User: What chemical problem does this site on an aromatic ring hydroxylase from Spirochaetota pose for an 87-residue minibinder?

The target, possibly one domain of the enzyme: MAMASDQDIEDALYDVIDPELNMNIVDLGLVYRTHVAEGNIAEVDFTLTYPGCPLGDSIAADIVAQIKKQTDVTEVRANIVWHPPWSHEMMSENARLLMGYPI

The starting binder: SLYAEEARLAGEVATLSDLLDIHERKLKNHYLRWAAAVKKAGEKRAEELYEEYMKIAKKIKKIIFALQNLHRAVRQELKAVRLAIRQ

This is the structural model for those sequences.
Amino acid sequence: MAMASDQDIEDALYDVIDPELNMNIVDLGLVYRTHVAEGNIAEVDFTLTYPGCPLGDSIAADIVAQIKKQTDVTEVRANIVWHPPWSHEMMSENARLLMGYPI
Amino acid sequence: SLYAEEARLAGEVATLSDLLDIHERKLKNHYLRWAAAVKKAGEKRAEELYEEYMKIAKKIKKIIFALQNLHRAVRQELKAVRLAIRQ
Repeated sequence: MAMASDQDIEDALYDVIDPELNMNIVDLGLVYRTHVAEGNIAEVDFTLTYPGCPLGDSIAADIVAQIKKQTDVTEVRANIVWHPPWSHEMMSENARLLMGYPI
Repeated sequence: SLYAEEARLAGEVATLSDLLDIHERKLKNHYLRWAAAVKKAGEKRAEELYEEYMKIAKKIKKIIFALQNLHRAVRQELKAVRLAIRQ
């Protein structure tokens, strides 16, 4: 069986949508790390737009669901991390244009 | 067959990616033209230029949003077909 790649994981994350911003978490710059570890285990470090955001658990669940749906990984570890703090500068250029931020 | 379906879906994803690129470049070009014009304008004219940009941007963003939804759906279908081929 073929093992998933880091790119396969990132591709799945384009389908994880922040429901308040209606935009995928990769373009929002919320994904800090993707890695397929030994044992075909997906590791994802992600953050939220602010520390009190109530969406952490739902976004983590969607990360797990999308990766399991789209790849053959054996396990998904979705970790919320807070450093560096997120800022709108981490958004892709197109995300900033769509949201009305300076490019 | 799964291989024929994969090829069809891959073509659709590529077309949607090209269309997204076209409209994203249009939006960027309008933004840059607005930003340059605002640097030369007084406050009242700057407000008028912003409103003109927003009218155009709203139309382009609507197209981009529709294309993004389609692109995501077809990408998901393509990935499911590819996973089935691997099994």

Model: The binder must cover greasy side chains while satisfying polar ones that would otherwise bond to water. The target's L97, L98 and I103 form a hydrophobic patch beside E93 and N94, initially met by binder residues 24, 27, 28 and 31 on helix 1, and 61 and 64 on helix 2. Further along, helix 2 faces the target's polar D11, D15 and Q70. Every structure and binding effect here is a model's presumably reasonable guess, not a measurement.

User: With the starting binder as the template, how's binding affected by Q68I?

Model: It isn't, really, by prediction. Glutamine and isoleucine at this helix 2 position both only graze the target's L98, so the added hydrophobicity apparently finds little to cover. The template stays.

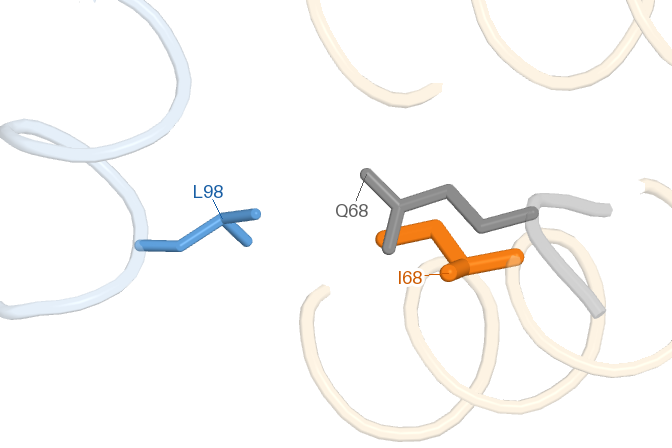
Q68I beside the target's L98, with the old side chain gray, the new one orange and target residues blue. Only one of the repeated predictions is pictured each time, with dashes for its possible hydrogen bonds; the text goes by what most predictions agree on, which may be fewer bonds.

User: Does E24F favour binding or disfavour it?

Model: It strongly favours it in the model. Glutamate on helix 1 hydrogen-bonds to and rests against the target's N94. Phenylalanine gives up the bond but lies against both N94 and L98. Covering leucine with a ring is probably worth more than an exposed hydrogen bond, and removing a negative charge near the target's E93 may help. This design becomes the template.

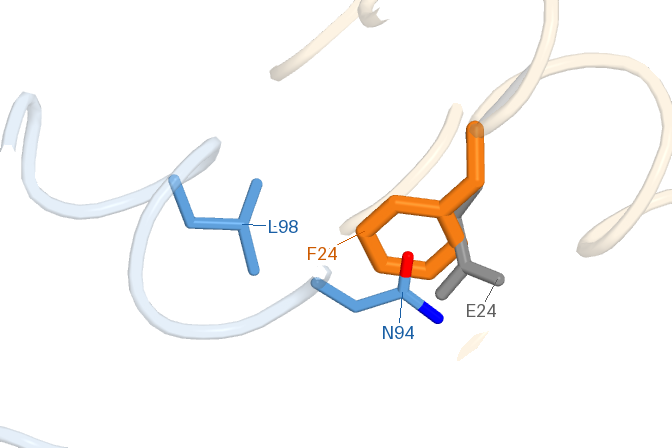
E24F with the target's N94 and L98.

User: Give me a call on E77R/K79Y/I85L: keep, cut, or indifferent?

Model: Keep; predicted binding improves. All three lie on helix 2, but only position 79 steadily meets the target. Lysine there bonds to the target's Q70 and D11 backbone, whereas tyrosine bonds to D15 and Q70 and lies against both, plus K69. Binder Q76 gains hydrogen bonds to target Q66 and K69, while binder R75 releases the D11 backbone. Tyrosine's ring and hydroxyl plausibly suit this polar surface, though its contribution isn't isolated. All three substitutions enter the template.

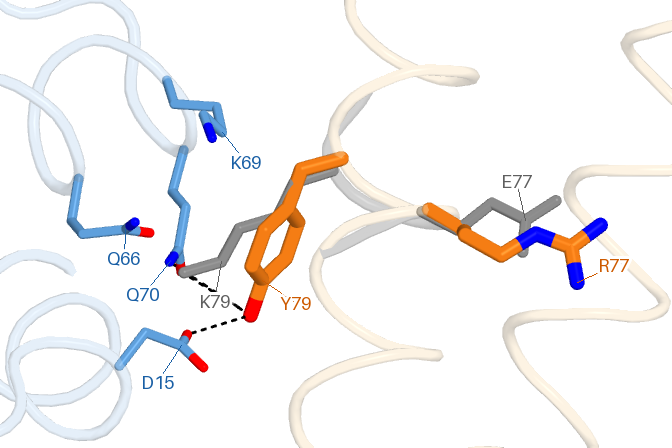
K79Y and E77R with target D15, Q66, K69 and Q70, the old binder overlaid on the new pose.

User: Is Y31I bad news for binding?

Model: Yes, very bad news, as predicted. Tyrosine on helix 1 spans the target's L97 and I103, while isoleucine merely brushes L97, so hydrophobicity without reach seems insufficient. On helix 2, R72 trades target I17 for a salt bridge with D15, and Y79 loses D15. The template keeps Y31.

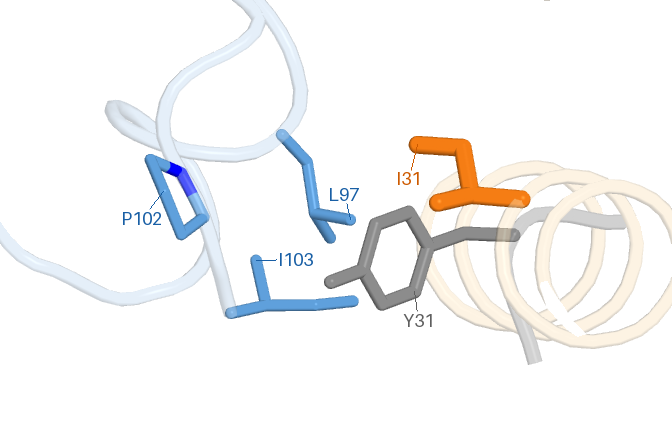
Y31I with the target's L97, P102 and I103.

User: Assess whether L27Y/Q68V/R86Q is likely to gain or lose affinity.

Model: It is predicted to lose a great deal. Leucine 27 rests on the target's L97; tyrosine adds L98 and a bond to the L97 backbone. However, the binder's K28, I64 and Y79 lose packing on target L97, L98 and D15, respectively, and faint contacts at binder positions 68 and 86 vanish. The ring may crowd its neighbours, but the substitutions can't be separated. None is kept.

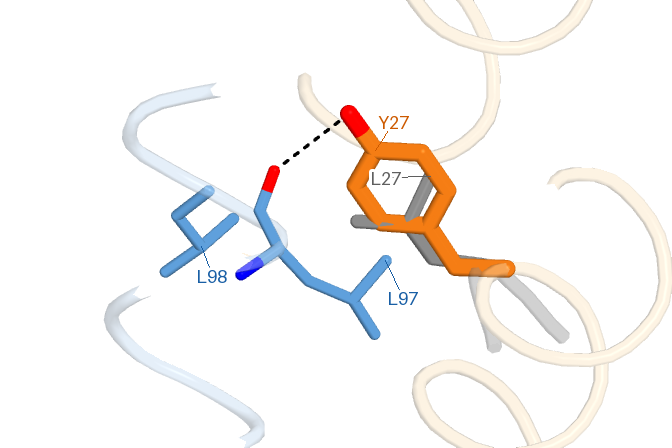
L27Y with the target's L97 and L98.

User: What does Q76L do to binding?

Model: It weakens it in the prediction. The glutamine's amide hydrogen-bonds to the target's Q66 and K69. Leucine cannot, and finds no steady contact, while binder Y79 stops packing on target D15. This spot appears to want a polar partner, so Q76 stays.

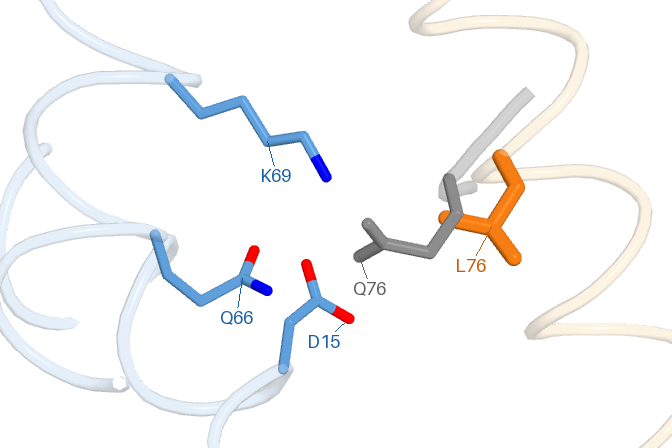
Q76L with the target's D15, Q66 and K69.

User: Does F24T/Q68M/R72F favour binding or disfavour it?

Model: It heavily disfavours modelled binding. The binder's F24 covers target N94 and L98, Q68 grazes L98, and R72 leans on I17; no replacement holds a steady contact. The pose shifts, and binder K28 leaves target L97 and I103. Losing the ring at 24 is a plausible cause among the three, and the template stands.

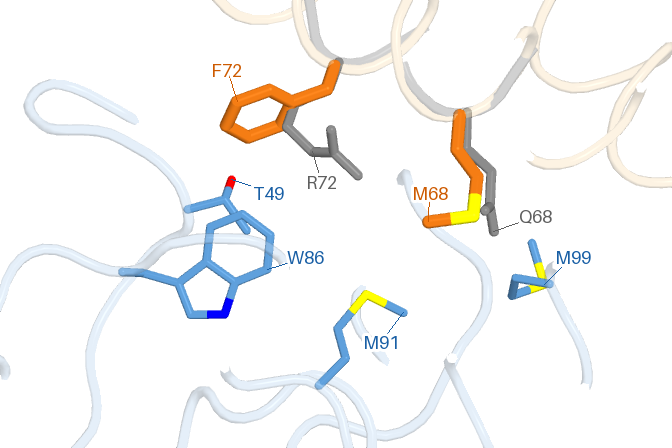
R72F and Q68M with target T49, W86, M91 and M99, the old binder overlaid on the new pose.

User: Keep, cut, or indifferent on Y31Q/L32Q/F65M?

Model: Cut; predicted binding worsens sharply. Glutamine 31 retains the target's I103 but loses L97. Position 32 gives up its light touch on I103, and methionine 65 misses L98, which the template's F65 covers. Binder R72 and Y79 also lose target I17 and D15, respectively. Thinner cover across the hydrophobic patch probably explains the drop.

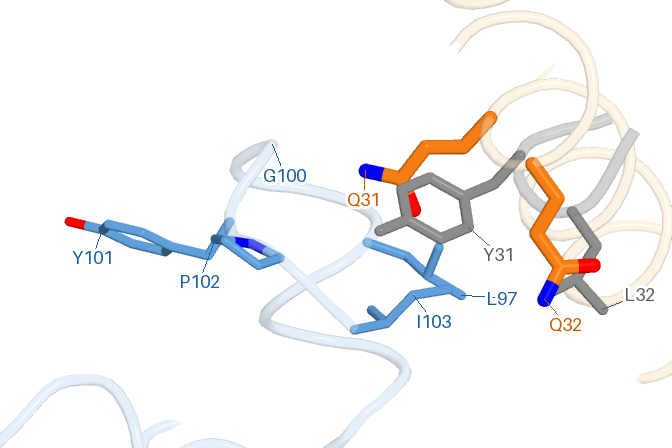
Y31Q and L32Q with the target's L97, G100, Y101, P102 and I103.

User: Would F24V/L27I/R75K be bad news for binding?

Model: Yes, the prediction is weaker binding. Isoleucine 27 still meets the target's L97, and lysine 75 preserves the salt bridge to D15. Valine 24 keeps N94 but falls short of L98, making it the likeliest cause, though not an isolated one. The template is unchanged.

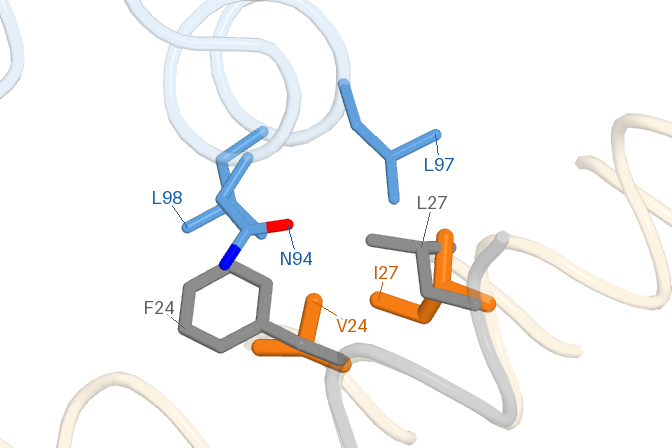
F24V and L27I with the target's N94, L97 and L98.

User: Is Y31Q alone likely to gain or lose affinity?

Model: Likely to lose it, by prediction. Here glutamine keeps the target's L97 and loses I103. Neither glutamine nor isoleucine covers both, suggesting that tyrosine's broad ring is what fits. Y31 remains.

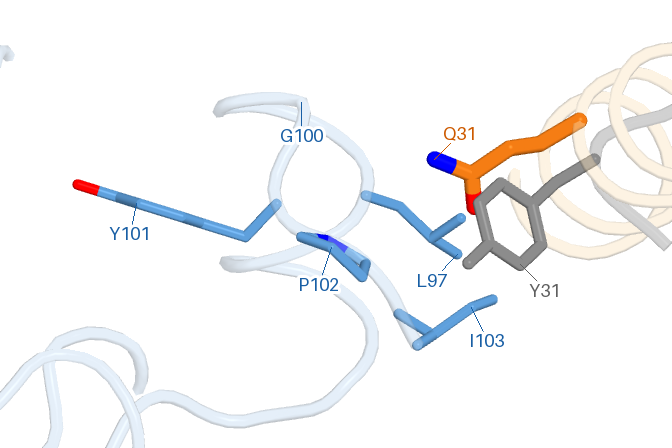
Y31Q with the target's L97, G100, Y101, P102 and I103.

User: How's binding affected by K61E?

Model: Very negatively, in the model, which no longer places the binder with confidence. Lysine 61 lies against the target's L98 and hydrogen-bonds to its backbone, presumably the carbonyl oxygen. Glutamate cannot donate that bond and brings negative charge to an already acidic target, which may explain the result. K61 stays.

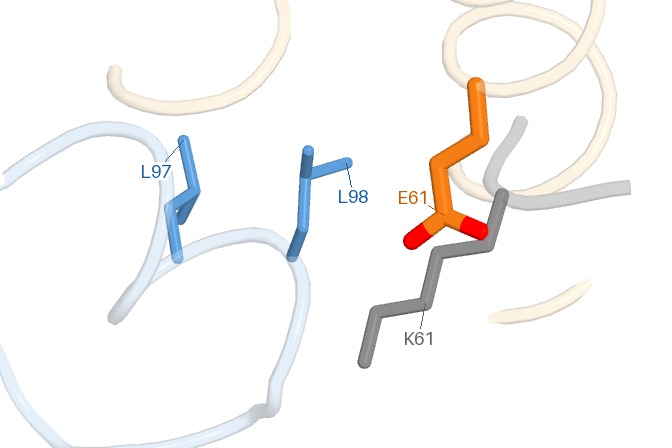
K61E with the target's L97 and L98.

User: Does F24P/L27M/Q76R help binding or hinder it?

Model: It is predicted to hinder it severely, leaving no reliable pose from which to read new contacts. The replaced residues meet the target's N94, L98, L97, Q66 and K69. Proline could distort helix 1, and arginine could repel target K69, but both are conjectures. Nothing carries forward.

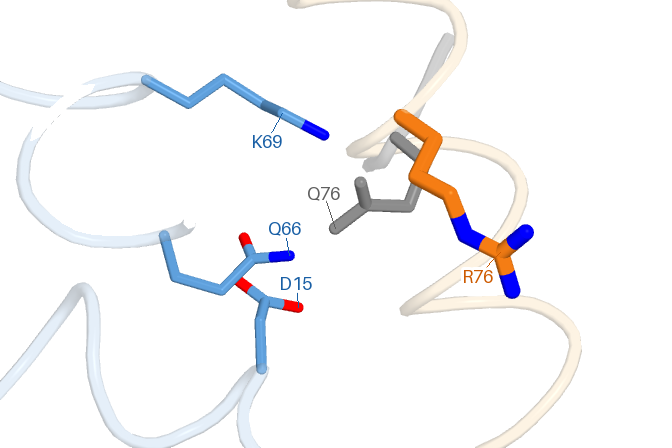
Q76R with target D15, Q66 and K69, the variant overlaid on the template's pose.

User: What's your call on Y31Q/K61V/Y79R?

Model: Cut; expected binding falls steeply. Glutamine 31 loses the target's L97, and valine 61 touches L98 without bonding to its backbone. Arginine 79 forms a salt bridge with target D15 and still bonds to Q70, but lacks tyrosine's packing, and binder Q76 loses its bonds to target Q66 and K69. The new charge pair apparently cannot offset so much.

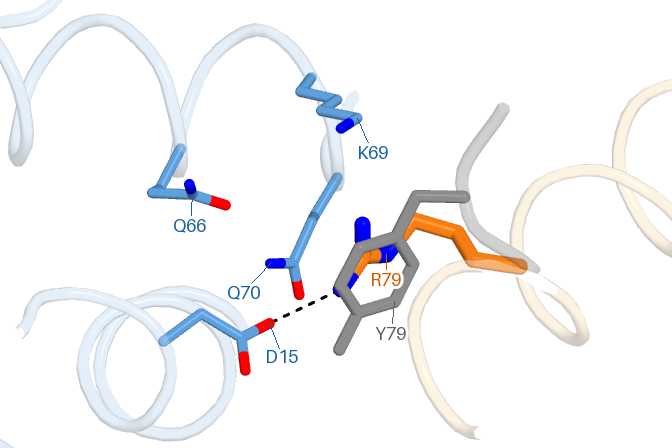
Y79R with the target's D15, Q66, K69 and Q70.

User: Is L27M/L32Y/Y79F bad news for the binder?

Model: Yes, modelled binding declines. Methionine 27 adds the target's L98, and tyrosine 32 settles against I103, though binder K28 loses L97. Phenylalanine 79, lacking the hydroxyl, loses its hydrogen bonds and rests only on target Q70, while binder Q76 swaps target Q66 for D15. The disturbed polar network may outweigh the added packing. The template holds.

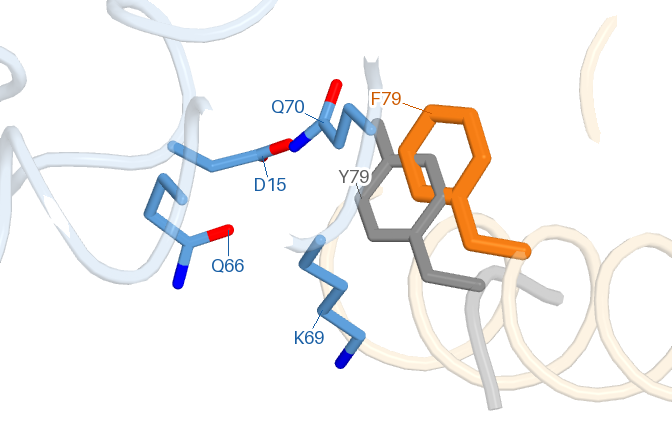
Y79F with the target's D15, Q66, K69 and Q70.

User: Assess whether F65V/Q68F/R86K gains or loses affinity.

Model: It is expected to lose affinity. Phenylalanine 68 now lies against the target's L98, but valine 65 no longer does. Lysine 86 drops arginine's faint touch on target K69, and binder Y79 stops packing on D15. A ring at 68 seems not to compensate for these losses, so the design is set aside.

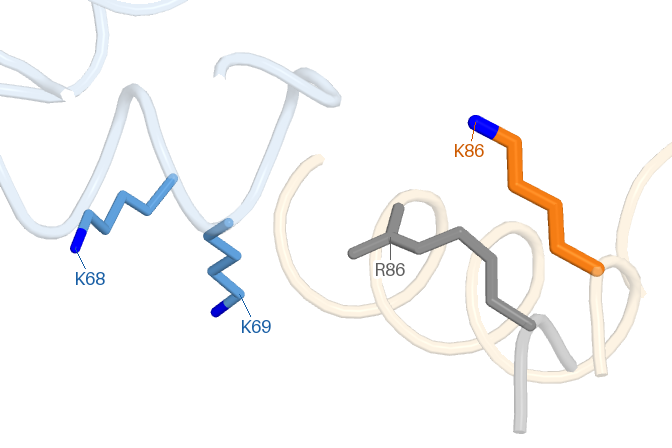
R86K with the target's K68 and K69.

User: How does binding respond to K61L/Y79L/R86Q?

Model: Very poorly, by prediction, with no dependable pose. Leucines can supply neither K61's bond to the target's L98 backbone nor Y79's bonds to target D15 and Q70, whereas binder R86 has little contact to lose. Weakening both ends of the interface is the probable cause. The template stays.

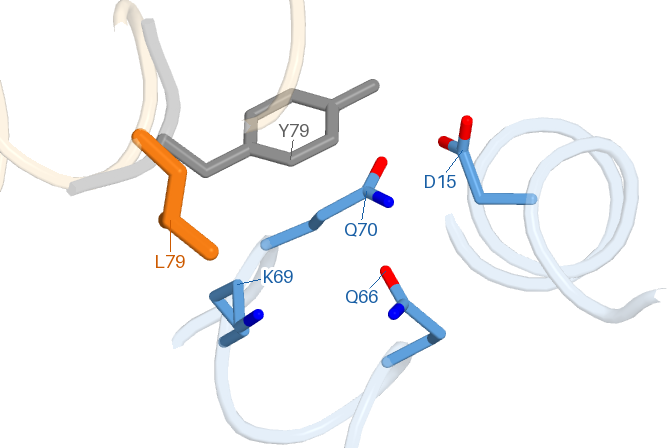
Y79L with target D15, Q66, K69 and Q70, the variant overlaid on the template's pose.

User: Does K61Q favour binding or disfavour it?

Model: It disfavours predicted binding, though less than glutamate does. Glutamine loses the backbone bond and only skims the target's L97 and L98. Binder R75 regains the target's D11 backbone, but Y79 loses packing on D15. Since glutamine can donate hydrogen bonds, lysine's length and charge probably matter too. K61 is retained.

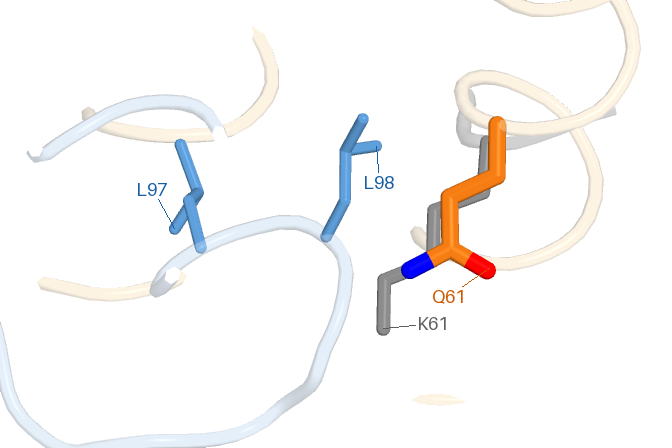
K61Q with the target's L97 and L98.

User: Keep, cut, or indifferent on F24Y/F65N/Y79F?

Model: Cut; computed binding is much worse. Tyrosine 24 preserves contact with the target's N94 and L98, but asparagine 65 leaves L98 and just brushes N22. Phenylalanine 79 again keeps only packing on Q70. Binder R75 gains a bond to target Q70, while Q76 loses Q66. The contacts point towards positions 65 and 79, without clearing tyrosine 24.

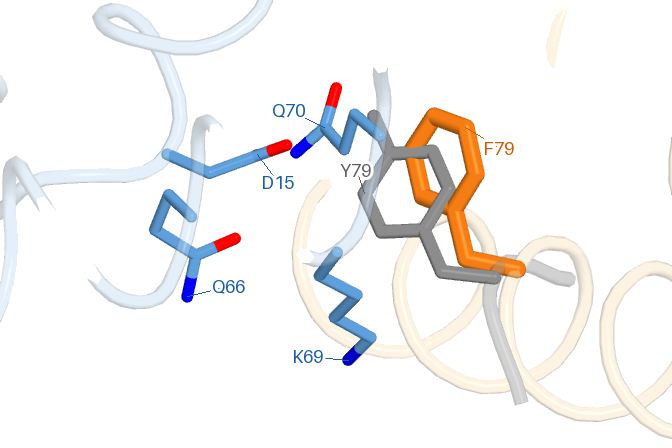
Y79F with the target's D15, Q66, K69 and Q70.

User: Is F24K bad news for binding?

Model: Yes, very bad news in the prediction, and the binder's placement becomes uncertain. A flexible, charged lysine replaces the ring covering the target's N94 and L98. Glutamate also fares far worse than phenylalanine, so the spot seems to prefer a broad nonpolar face to either charge. F24 stays.

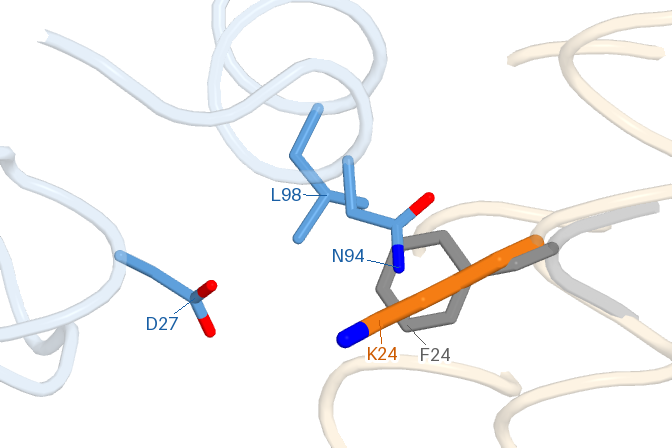
F24K with target D27, N94 and L98, the variant overlaid on the template's pose.

User: Which design is best overall, and what does this target want?

Model: The best carries E24F/E77R/K79Y/I85L, with a confidently modelled interface and far better predicted binding than the start.

Its sequence: SLYAEEARLAGEVATLSDLLDIHFRKLKNHYLRWAAAVKKAGEKRAEELYEEYMKIAKKIKKIIFALQNLHRAVRQRLYAVRLALRQ

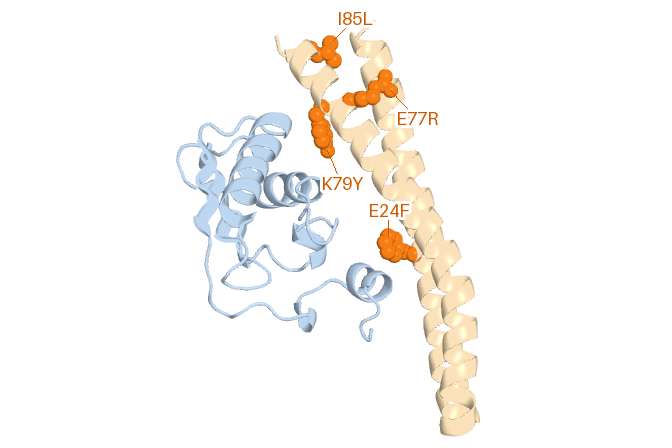
The whole final complex, with the target pale blue, the binder pale orange and side chains that differ from the start as orange spheres.

The predictions favour broad aromatic cover on the hydrophobic patch, with binder F24 over target N94 and L98, and binder Y31 across L97 and I103. The binder's L27, I64 and F65 complete that cover, and its K28 pairs with target E93, though these are not tested singly. Position 61 seems to need a long, positive donor for the target's L98 backbone.

At the polar end, the predictions favour glutamine at 76, bonding to target Q66 and K69. With less certainty, they favour tyrosine at 79, bonding to target D15 and Q70, alongside binder R72 against I17 and R75 paired with D15.

They argue against charged or small residues at 24, giving up the ring at 31, an acid at 61, and purely hydrophobic replacements for the hydrogen-bonding residues at 61, 76 and 79. Added contacts elsewhere do not appear to repay losses at these positions.